# Substitutions in an antibody Fv modelled against 6-carboxy-5,6,7,8-tetrahydropterin synthase

The target is bacterial 6-carboxy-5,6,7,8-tetrahydropterin synthase.

Target sequence: MSTRIFRLTVDDHIMIAHSLQSPFFGPAQGLHGATLSIHATFERAGLDEHGVVMDIGEATGLLDQALAPLRYANLDERPEFEGTYSTTEKVIEHIAETLTSQLPEGHGLRALEVEAEEHPRARAEVRVELV

Starting Fv, with heavy (HC) and light (LC) chains each numbered sequentially: VH: QVQLKQSGPGLVQPSQSLSITCTVSGFSLTNYSIHWVRQSPGKGLEWLGVIKVTGKQKYNTPFTSRLSINKDNSKSQVFFKMNSLQSNDTAIYYCARLESTSVANLYYWGQGTLVTVSA VL: DILLTQSPVILSVSPGERVSFSCRASQSVVILLHWYQQRTNGSPRLLIKYSTNLESGIPSRFSGSGSGTDFTLSINSVESEDIADYYCQQSMQSPLTFGAGTKLELK

Computed backbone of the complex, before any changes:
Amino acid sequence: MSTRIFRLTVDDHIMIAHSLQSPFFGPAQGLHGATLSIHATFERAGLDEHGVVMDIGEATGLLDQALAPLRYANLDERPEFEGTYSTTEKVIEHIAETLTSQLPEGHGLRALEVEAEEHPRARAEVRVELV
Amino acid sequence: QVQLKQSGPGLVQPSQSLSITCTVSGFSLTNYSIHWVRQSPGKGLEWLGVIKVTGKQKYNTPFTSRLSINKDNSKSQVFFKMNSLQSNDTAIYYCARLESTSVANLYYWGQGTLVTVSA
Amino acid sequence: DILLTQSPVILSVSPGERVSFSCRASQSVVILLHWYQQRTNGSPRLLIKYSTNLESGIPSRFSGSGSGTDFTLSINSVESEDIADYYCQQSMQSPLTFGAGTKLELK
Repeated sequence: MSTRIFRLTVDDHIMIAHSLQSPFFGPAQGLHGATLSIHATFERAGLDEHGVVMDIGEATGLLDQALAPLRYANLDERPEFEGTYSTTEKVIEHIAETLTSQLPEGHGLRALEVEAEEHPRARAEVRVELV
Repeated sequence: QVQLKQSGPGLVQPSQSLSITCTVSGFSLTNYSIHWVRQSPGKGLEWLGVIKVTGKQKYNTPFTSRLSINKDNSKSQVFFKMNSLQSNDTAIYYCARLESTSVANLYYWGQGTLVTVSA
Repeated sequence: DILLTQSPVILSVSPGERVSFSCRASQSVVILLHWYQQRTNGSPRLLIKYSTNLESGIPSRFSGSGSGTDFTLSINSVESEDIADYYCQQSMQSPLTFGAGTKLELK
């Protein structure tokens, strides 16, 4: 077996407020708070010269940096959500775009995934192919 | 392809109103907000406000009393109106759209409308 | 509002030289800092998003760095088509704000 796929996941959370102002969303149309558990997964074919997918401190730092503008934020006031509904899917898409923009040159990763869980019975995920 | 086309240039007398129409193509106003930015010698690039997909507005604080942005989704048009213009309102006025719904950078810009307020 | 201070006001360089543009924010914008080019009679053109991410179609001689409050745009070998004004813009909060710009001119 010449190649294996390795994944590194780092976790964090954010507390937000938002409203989803369409009849489609029912009660979520009103301003409400949410805690989102966030999982960022970095995927690599093989390992690097240090035997890792990437440095865990770097991965944790990138996630913290991506989440910092969202912590304790009212998403209705965030510029990046002014033209869309701030659904869980749109939030993790934004986080994934931010993480992707900050990956170092030559990172060697093949994919990045971001998952969010608002409550135990449901989660959303986005995958970004990097190759 | 995404385009934003603005109404032509304007000469405005002091205390009069400015009206600019931004006609968009390549996307729907039900999916993207339209931002307004002006550029003047005195203050450079200045964000004026946004009309959201819902039709609600957010105006930069100095302009709240005299700025009105409306749209017609079916005509793909956004209507910018500013009242009580003075000489320091002389600027190039732009409508602009974000690159995507997940970022907050202004990627698509209209050609600009030069507005001159006579002294 | 978040104030963005750009320096210098004017950069005069010879073709082929490396040049750097500075933008300093009055409070942390983390990485939510973007760079624009504006040529004479043109609309602003996005060069770099999220401090460091080169926009598609922008030449690789452009690069960006920084986080928090101090940001730099660089051109590693200036070409004649780079004559323009350069602006930084933050998206950490509304209102969106821009720096006053740096003019690049060739000697």

All structures and binding effects described here are computed, and none has been tested experimentally.

## HC V103S/LC V30Y

HC V103 in CDR-H3 rests against target E97, while LC V30 in CDR-L1 contacts target Q65, A68 and P69. Predicted binding is improved, and the pair enters the working design. HC S103 only grazes target E80 and E97, and LC Y30 lies over target A68 and P69. Serine may suit the acidic surroundings better than valine, or the ring may cover the nonpolar helical patch better.

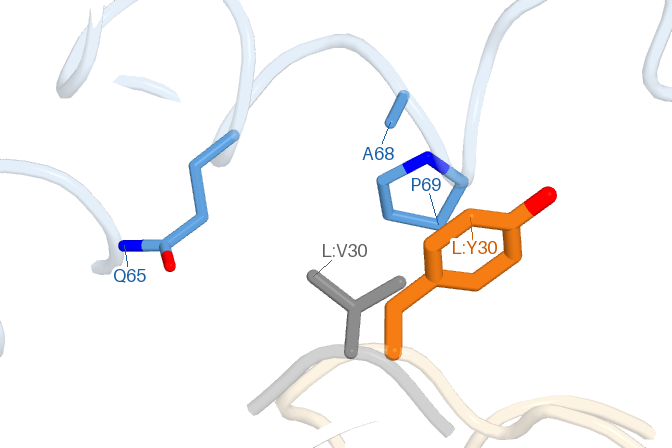
LC V30Y beside target Q65, A68 and P69, with the old side chain gray, the new one orange and target residues blue. These views use one predicted model apiece and draw its polar contacts as dashes; the description keeps to bonds found in a majority of the models.

## HC K52L/LC I31T

HC K52 in CDR-H2 leans on target E82, and LC I31 in CDR-L1 meets target Q65, T98 and Q102. This variant scores below the working design. HC L52 touches target E82 and G83 but offers the glutamate no positive charge, and LC T31 loses target T98. Either loss could contribute.

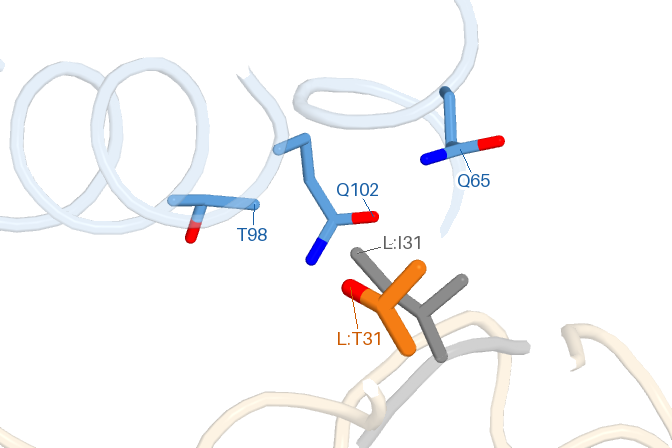
LC I31T with target Q65, T98 and Q102.

## HC T101D/LC L32W

HC T101 in CDR-H3 hydrogen-bonds to target K90, and LC L32 in CDR-L1 touches target P69. Predicted binding is essentially unchanged, so neither substitution is kept. In a shifted pose, LC W32 bonds to the target Q65 backbone and reaches A66, P69, H94 and T98. These gains may be offset by the loss of the bond to target K90 and of the salt bridge from HC K58 to target E82.

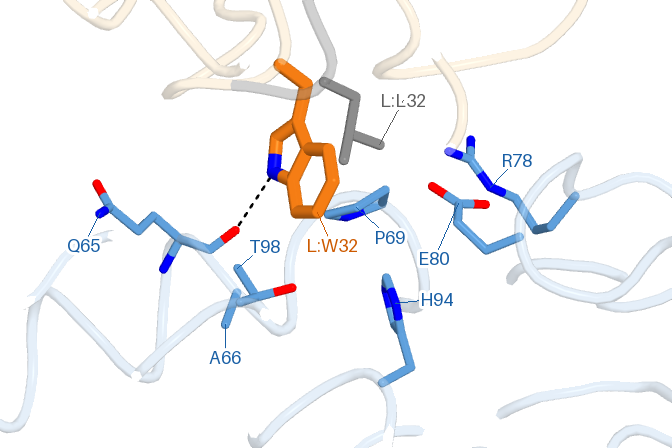
LC L32W among target Q65, A66, P69, H94 and T98.

## HC K58Y/LC Y50N

HC K58 in CDR-H2 forms a salt bridge with target E82. LC Y50 in CDR-L2 lies against target E97 and S101, with a backbone hydrogen bond to Q102. The variant is far less likely to bind, by the model, and cannot be placed reliably. Removing both a charge pair and a broad aromatic contact plausibly leaves too little anchorage.

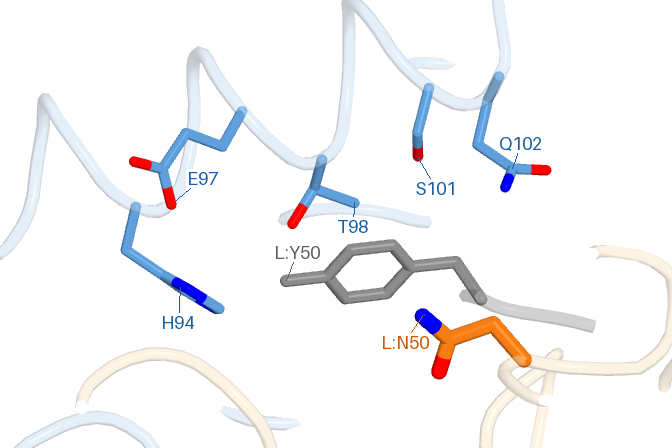
LC Y50N and target E97, S101 and Q102.

## HC S33A/HC S102P

HC S33 in CDR-H1 brushes target G83. HC S102 in CDR-H3 contacts target E93 and H94, with a backbone hydrogen bond to the latter. The modelled interface improves, and both substitutions are carried forward. HC A33 stays marginal, whereas HC P102 nestles among target E80, F81, K90, E93 and H94. Proline may fill this recess and stiffen the loop, although its effect is not isolated.

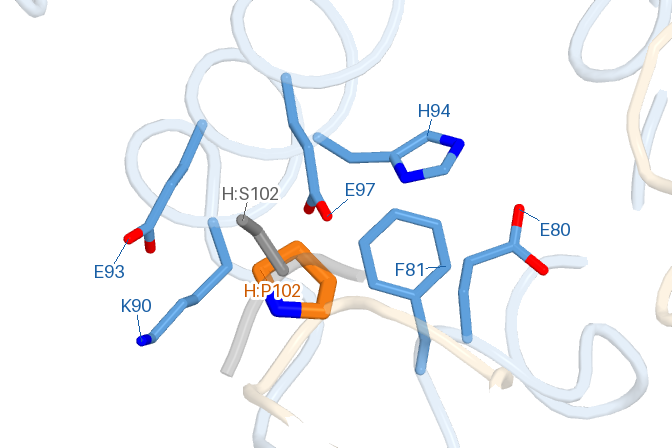
HC S102P among target E80, F81, K90, E93 and H94.

## LC S91A/LC L96F

In CDR-L3, LC S91 skims target R78, P79 and E80, and LC L96 rests on target P79. The result is inferior by the score. LC A91 makes a backbone bond to target R78 and LC F96 retains P79, but the pose moves, separating HC K56 from target Q21 and breaking the HC K58 salt bridge. The bulkier phenylalanine may be displacing the Fv.

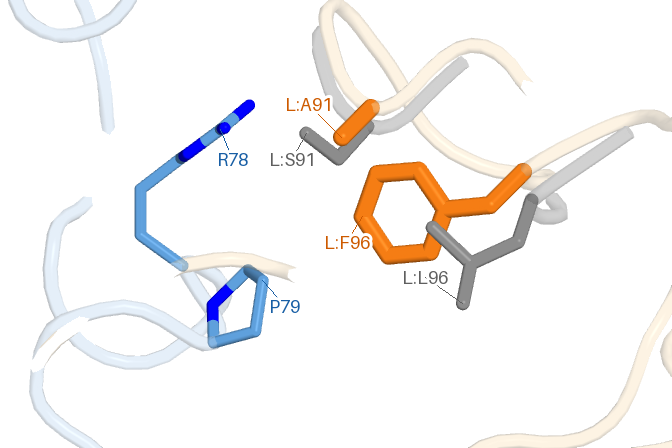
LC S91A/L96F near target R78 and P79, with the old binder laid onto the new pose.

## HC P102A/HC S103T

HC P102 occupies the recess beside target F81, and HC S103 lightly touches target P79, E80 and E97. Predicted binding is reduced. HC A102 keeps target E93 and a backbone bond to H94 but gives up E80, F81 and K90, while HC T103 meets target E97. Poorer filling of the recess is a likely cause.

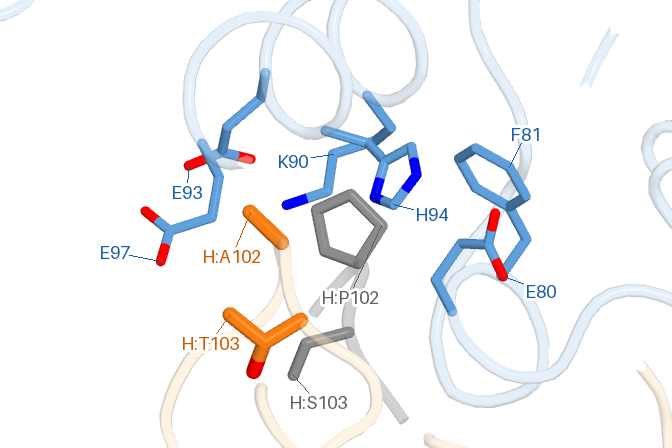
HC P102A/S103T with target E80, F81, K90, E93, H94 and E97.

## HC Y32I/LC T52A

HC Y32 in CDR-H1 has no persistent target contact, while LC T52 in CDR-L2 hydrogen-bonds to target Q102. The pair scores far below the working design and yields no dependable pose. Alanine cannot make the side-chain bond, and the tyrosine may support the heavy-chain loops, but the contacts alone do not explain so large a decline.

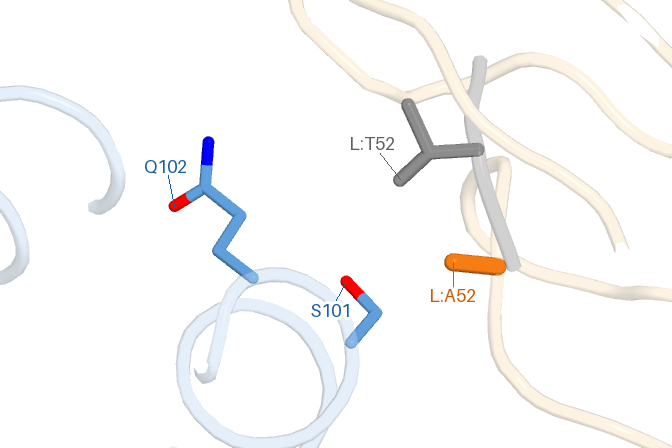
LC T52A near target S101 and Q102.

## LC L32Y/LC T52K

LC L32 touches target P69, and LC T52 bonds to target Q102. This combination is superior by the score and becomes the working design. LC Y32 spans target P69 and H94, hydrogen-bonding to the histidine, while LC K52 lies along target Q102 and bonds to its backbone. HC S103 also gains a backbone-to-backbone bond with target E80. Both new side chains combine reach with a polar tip, which probably suits these helical surfaces.

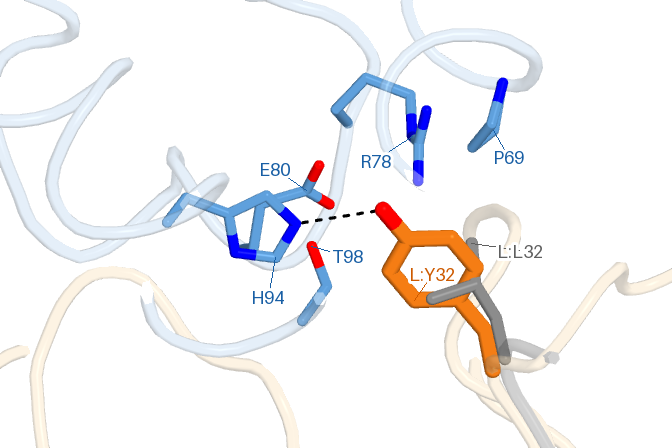
LC L32Y with target P69 and H94.

## HC K58S/LC S91Q

HC K58 pairs with target E82, and LC S91 sits loosely by target P79 and E80. The modelled interface deteriorates. As the Fv shifts, HC S58 bonds to target E77, and LC Q91 touches target P79 and makes a backbone bond to R78. These contacts apparently fail to replace the salt bridge and the lost bond from HC K56 to target Q21.

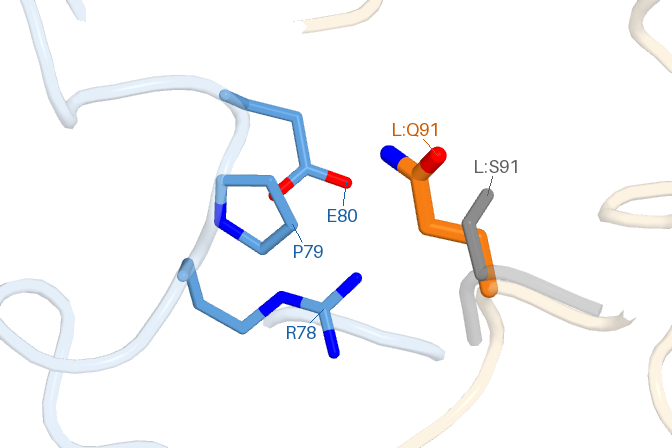
LC S91Q beside target R78, P79 and E80, with the old binder laid onto the new pose.

## LC Y32G/LC S91Y

LC Y32 bridges target P69 and H94, whereas LC S91 makes only glancing contact. Predicted binding is sharply reduced. LC G32 has no lasting contact, and although LC Y91 reaches target E80 and H94, HC S103 loses its bond to E80 and HC A104 leaves target P79. A ring at LC 91 seems a poor replacement for one at LC 32, perhaps because it crowds CDR-H3.

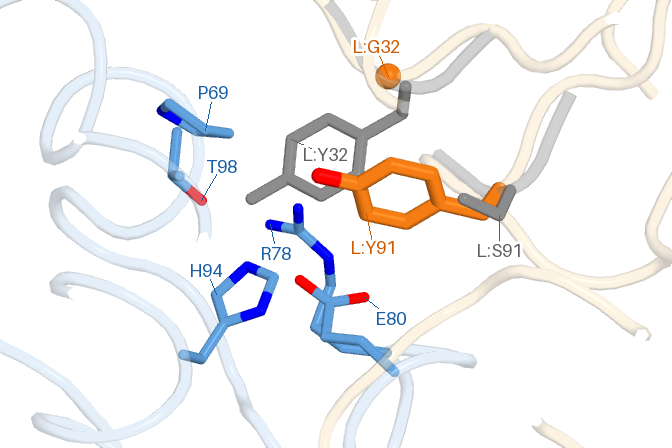
LC Y32G/S91Y with target P69, E80 and H94.

## HC P102N/LC L96Q

HC P102 fills its recess, and LC L96 covers target P79. By the model, the variant is less likely to bind. HC N102 trades its packing for a hydrogen bond to target E97, LC Q96 disengages, and the shifted pose lacks the HC K58 salt bridge. Polar amides appear ill suited to replacing these nonpolar contacts.

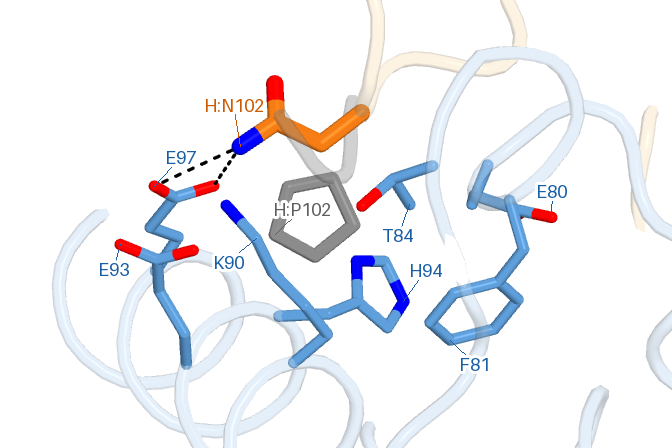
HC P102N among target F81, K90, E93, H94 and E97.

## HC V50A/LC N53Q

HC V50 in CDR-H2 just reaches target E82, and LC N53 in CDR-L2 touches target S101. The substituted Fv is markedly inferior by the score. HC A50 loses contact and LC Q53 bonds to the target S101 backbone, while a change of pose breaks the HC K58 salt bridge and draws HC P102 away from target E80. The valine may support its neighbours, or the longer glutamine may push the Fv aside.

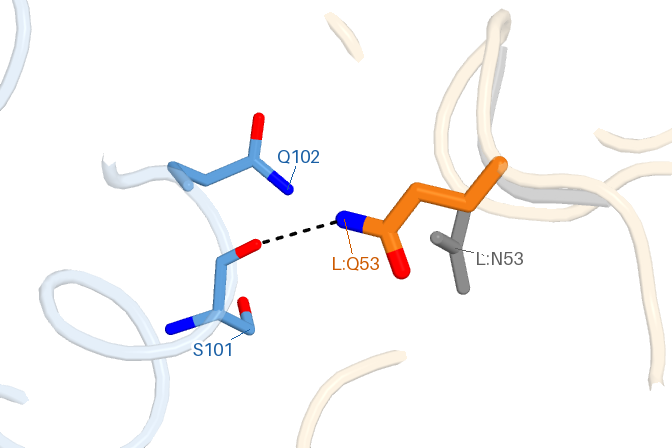
LC N53Q near target S101 and Q102, with the old binder laid onto the new pose.

## LC Y32N/LC M92L

LC Y32 engages target P69 and H94. LC M92 in CDR-L3 lies against target P69 and R78, with a backbone bond to R78. The pair scores below the working design. LC N32 scarcely reaches target P69 and loses H94, while LC L92 keeps only the backbone bond. Thinner coverage of target P69 and H94 probably accounts for the decline.

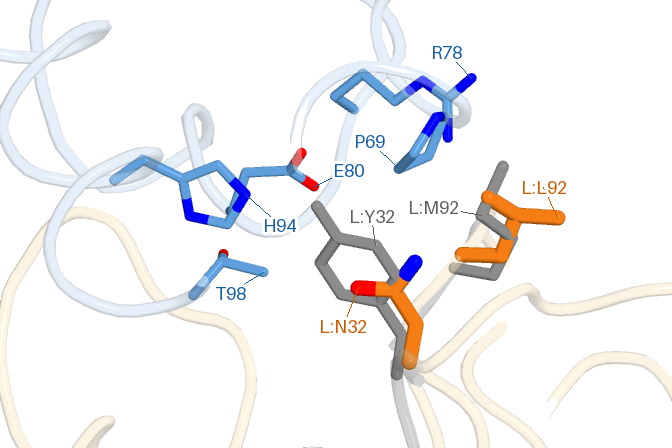
LC Y32N/M92L with target P69, R78 and H94.

## HC A104L/LC Y30R

HC A104 in CDR-H3 abuts target P79, and LC Y30 covers target A68 and P69. Predicted binding falls steeply, and the model finds no trustworthy placement. Leucine may be too large for the space beside target P79, and arginine may suit the nonpolar patch poorly.

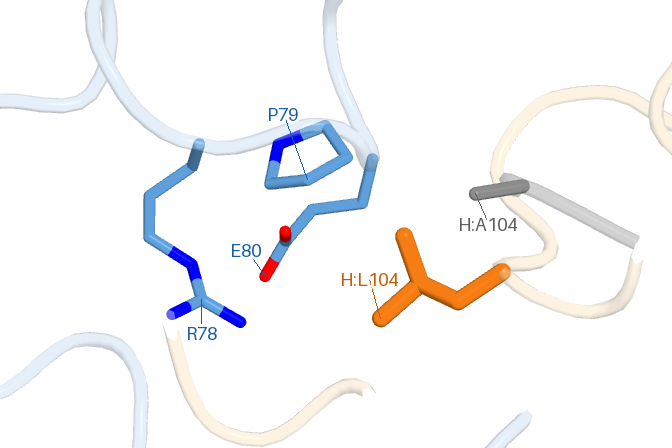
HC A104L next to target R78, P79 and E80.

## LC I31N/LC N53A

LC I31 now contacts target T98 and Q102, and LC N53 rests by target S101. The modelled interface improves, and the working design takes both substitutions. LC N31 only skims target Q65 and Q102, while LC A53 retains S101. No new interaction appears, so the contacts leave this gain unexplained.

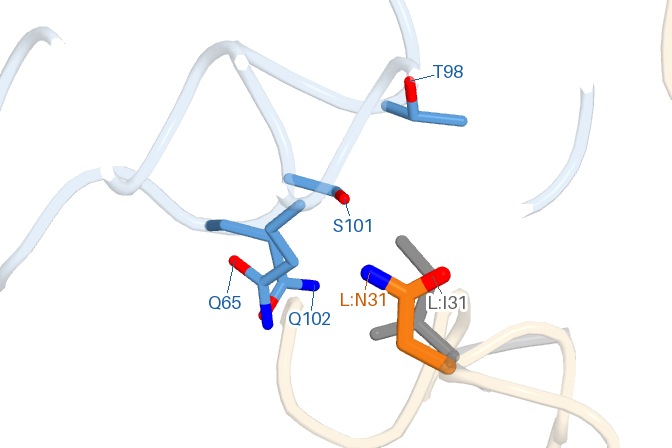
LC I31N with target Q65, T98 and Q102.

## HC K58R/LC M92L

HC K58 makes its salt bridge to target E82, and LC M92 lies against target P69 and R78. Predicted binding is about the same, and the working design stands. HC R58 preserves the bridge and bonds to the target D76 backbone, and HC K52 also pairs with E82. These additions may balance the packing lost by LC L92 and the lost bond from LC S94 to target E82.

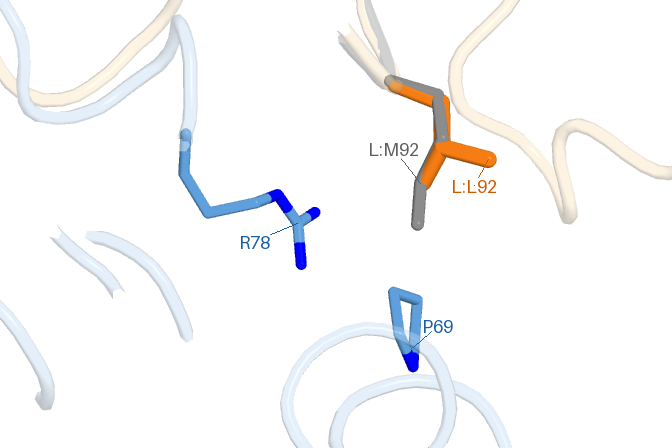
LC M92L beside target P69 and R78.

## The resulting design and the target's preferences

The best design carries HC S33A/S102P/V103S and LC V30Y/I31N/L32Y/T52K/N53A. It scores far above the starting Fv, with a confidently modelled interface.

Final sequence: VH: QVQLKQSGPGLVQPSQSLSITCTVSGFSLTNYAIHWVRQSPGKGLEWLGVIKVTGKQKYNTPFTSRLSINKDNSKSQVFFKMNSLQSNDTAIYYCARLESTPSANLYYWGQGTLVTVSA VL: DILLTQSPVILSVSPGERVSFSCRASQSVYNYLHWYQQRTNGSPRLLIKYSKALESGIPSRFSGSGSGTDFTLSINSVESEDIADYYCQQSMQSPLTFGAGTKLELK

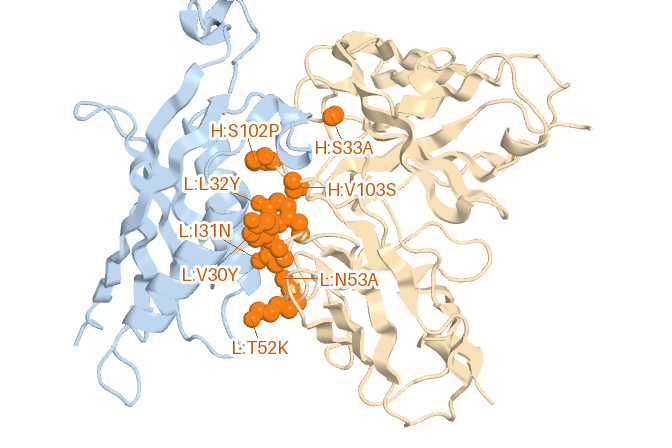
The whole final complex, with the target pale blue, the binder pale orange and side chains that differ from the start as orange spheres.

Because substitutions are tested in pairs, preferences at single positions remain inferences. Along the target's helices, the predictions favor tyrosine at LC 30 over target A68 and P69, at LC 32 between P69 and H94, and at LC 50 against E97, T98 and S101. They favor proline at HC 102 in the recess by target F81, flanked by hydrogen bonds from HC T101 to target K90 and from the HC S103 backbone to target E80.

Target E82 appears to want a positive partner, lysine or arginine at HC 58, with HC K52 nearby. Target P79 is best served in these models by HC A104 and LC L96, and the S101–Q102 edge by a long polar residue at LC 52 and a small one at LC 53. The predictions argue against shrinking LC 32, replacing the HC 102 proline, adding bulk around target P79, or removing the positive charges facing target E82.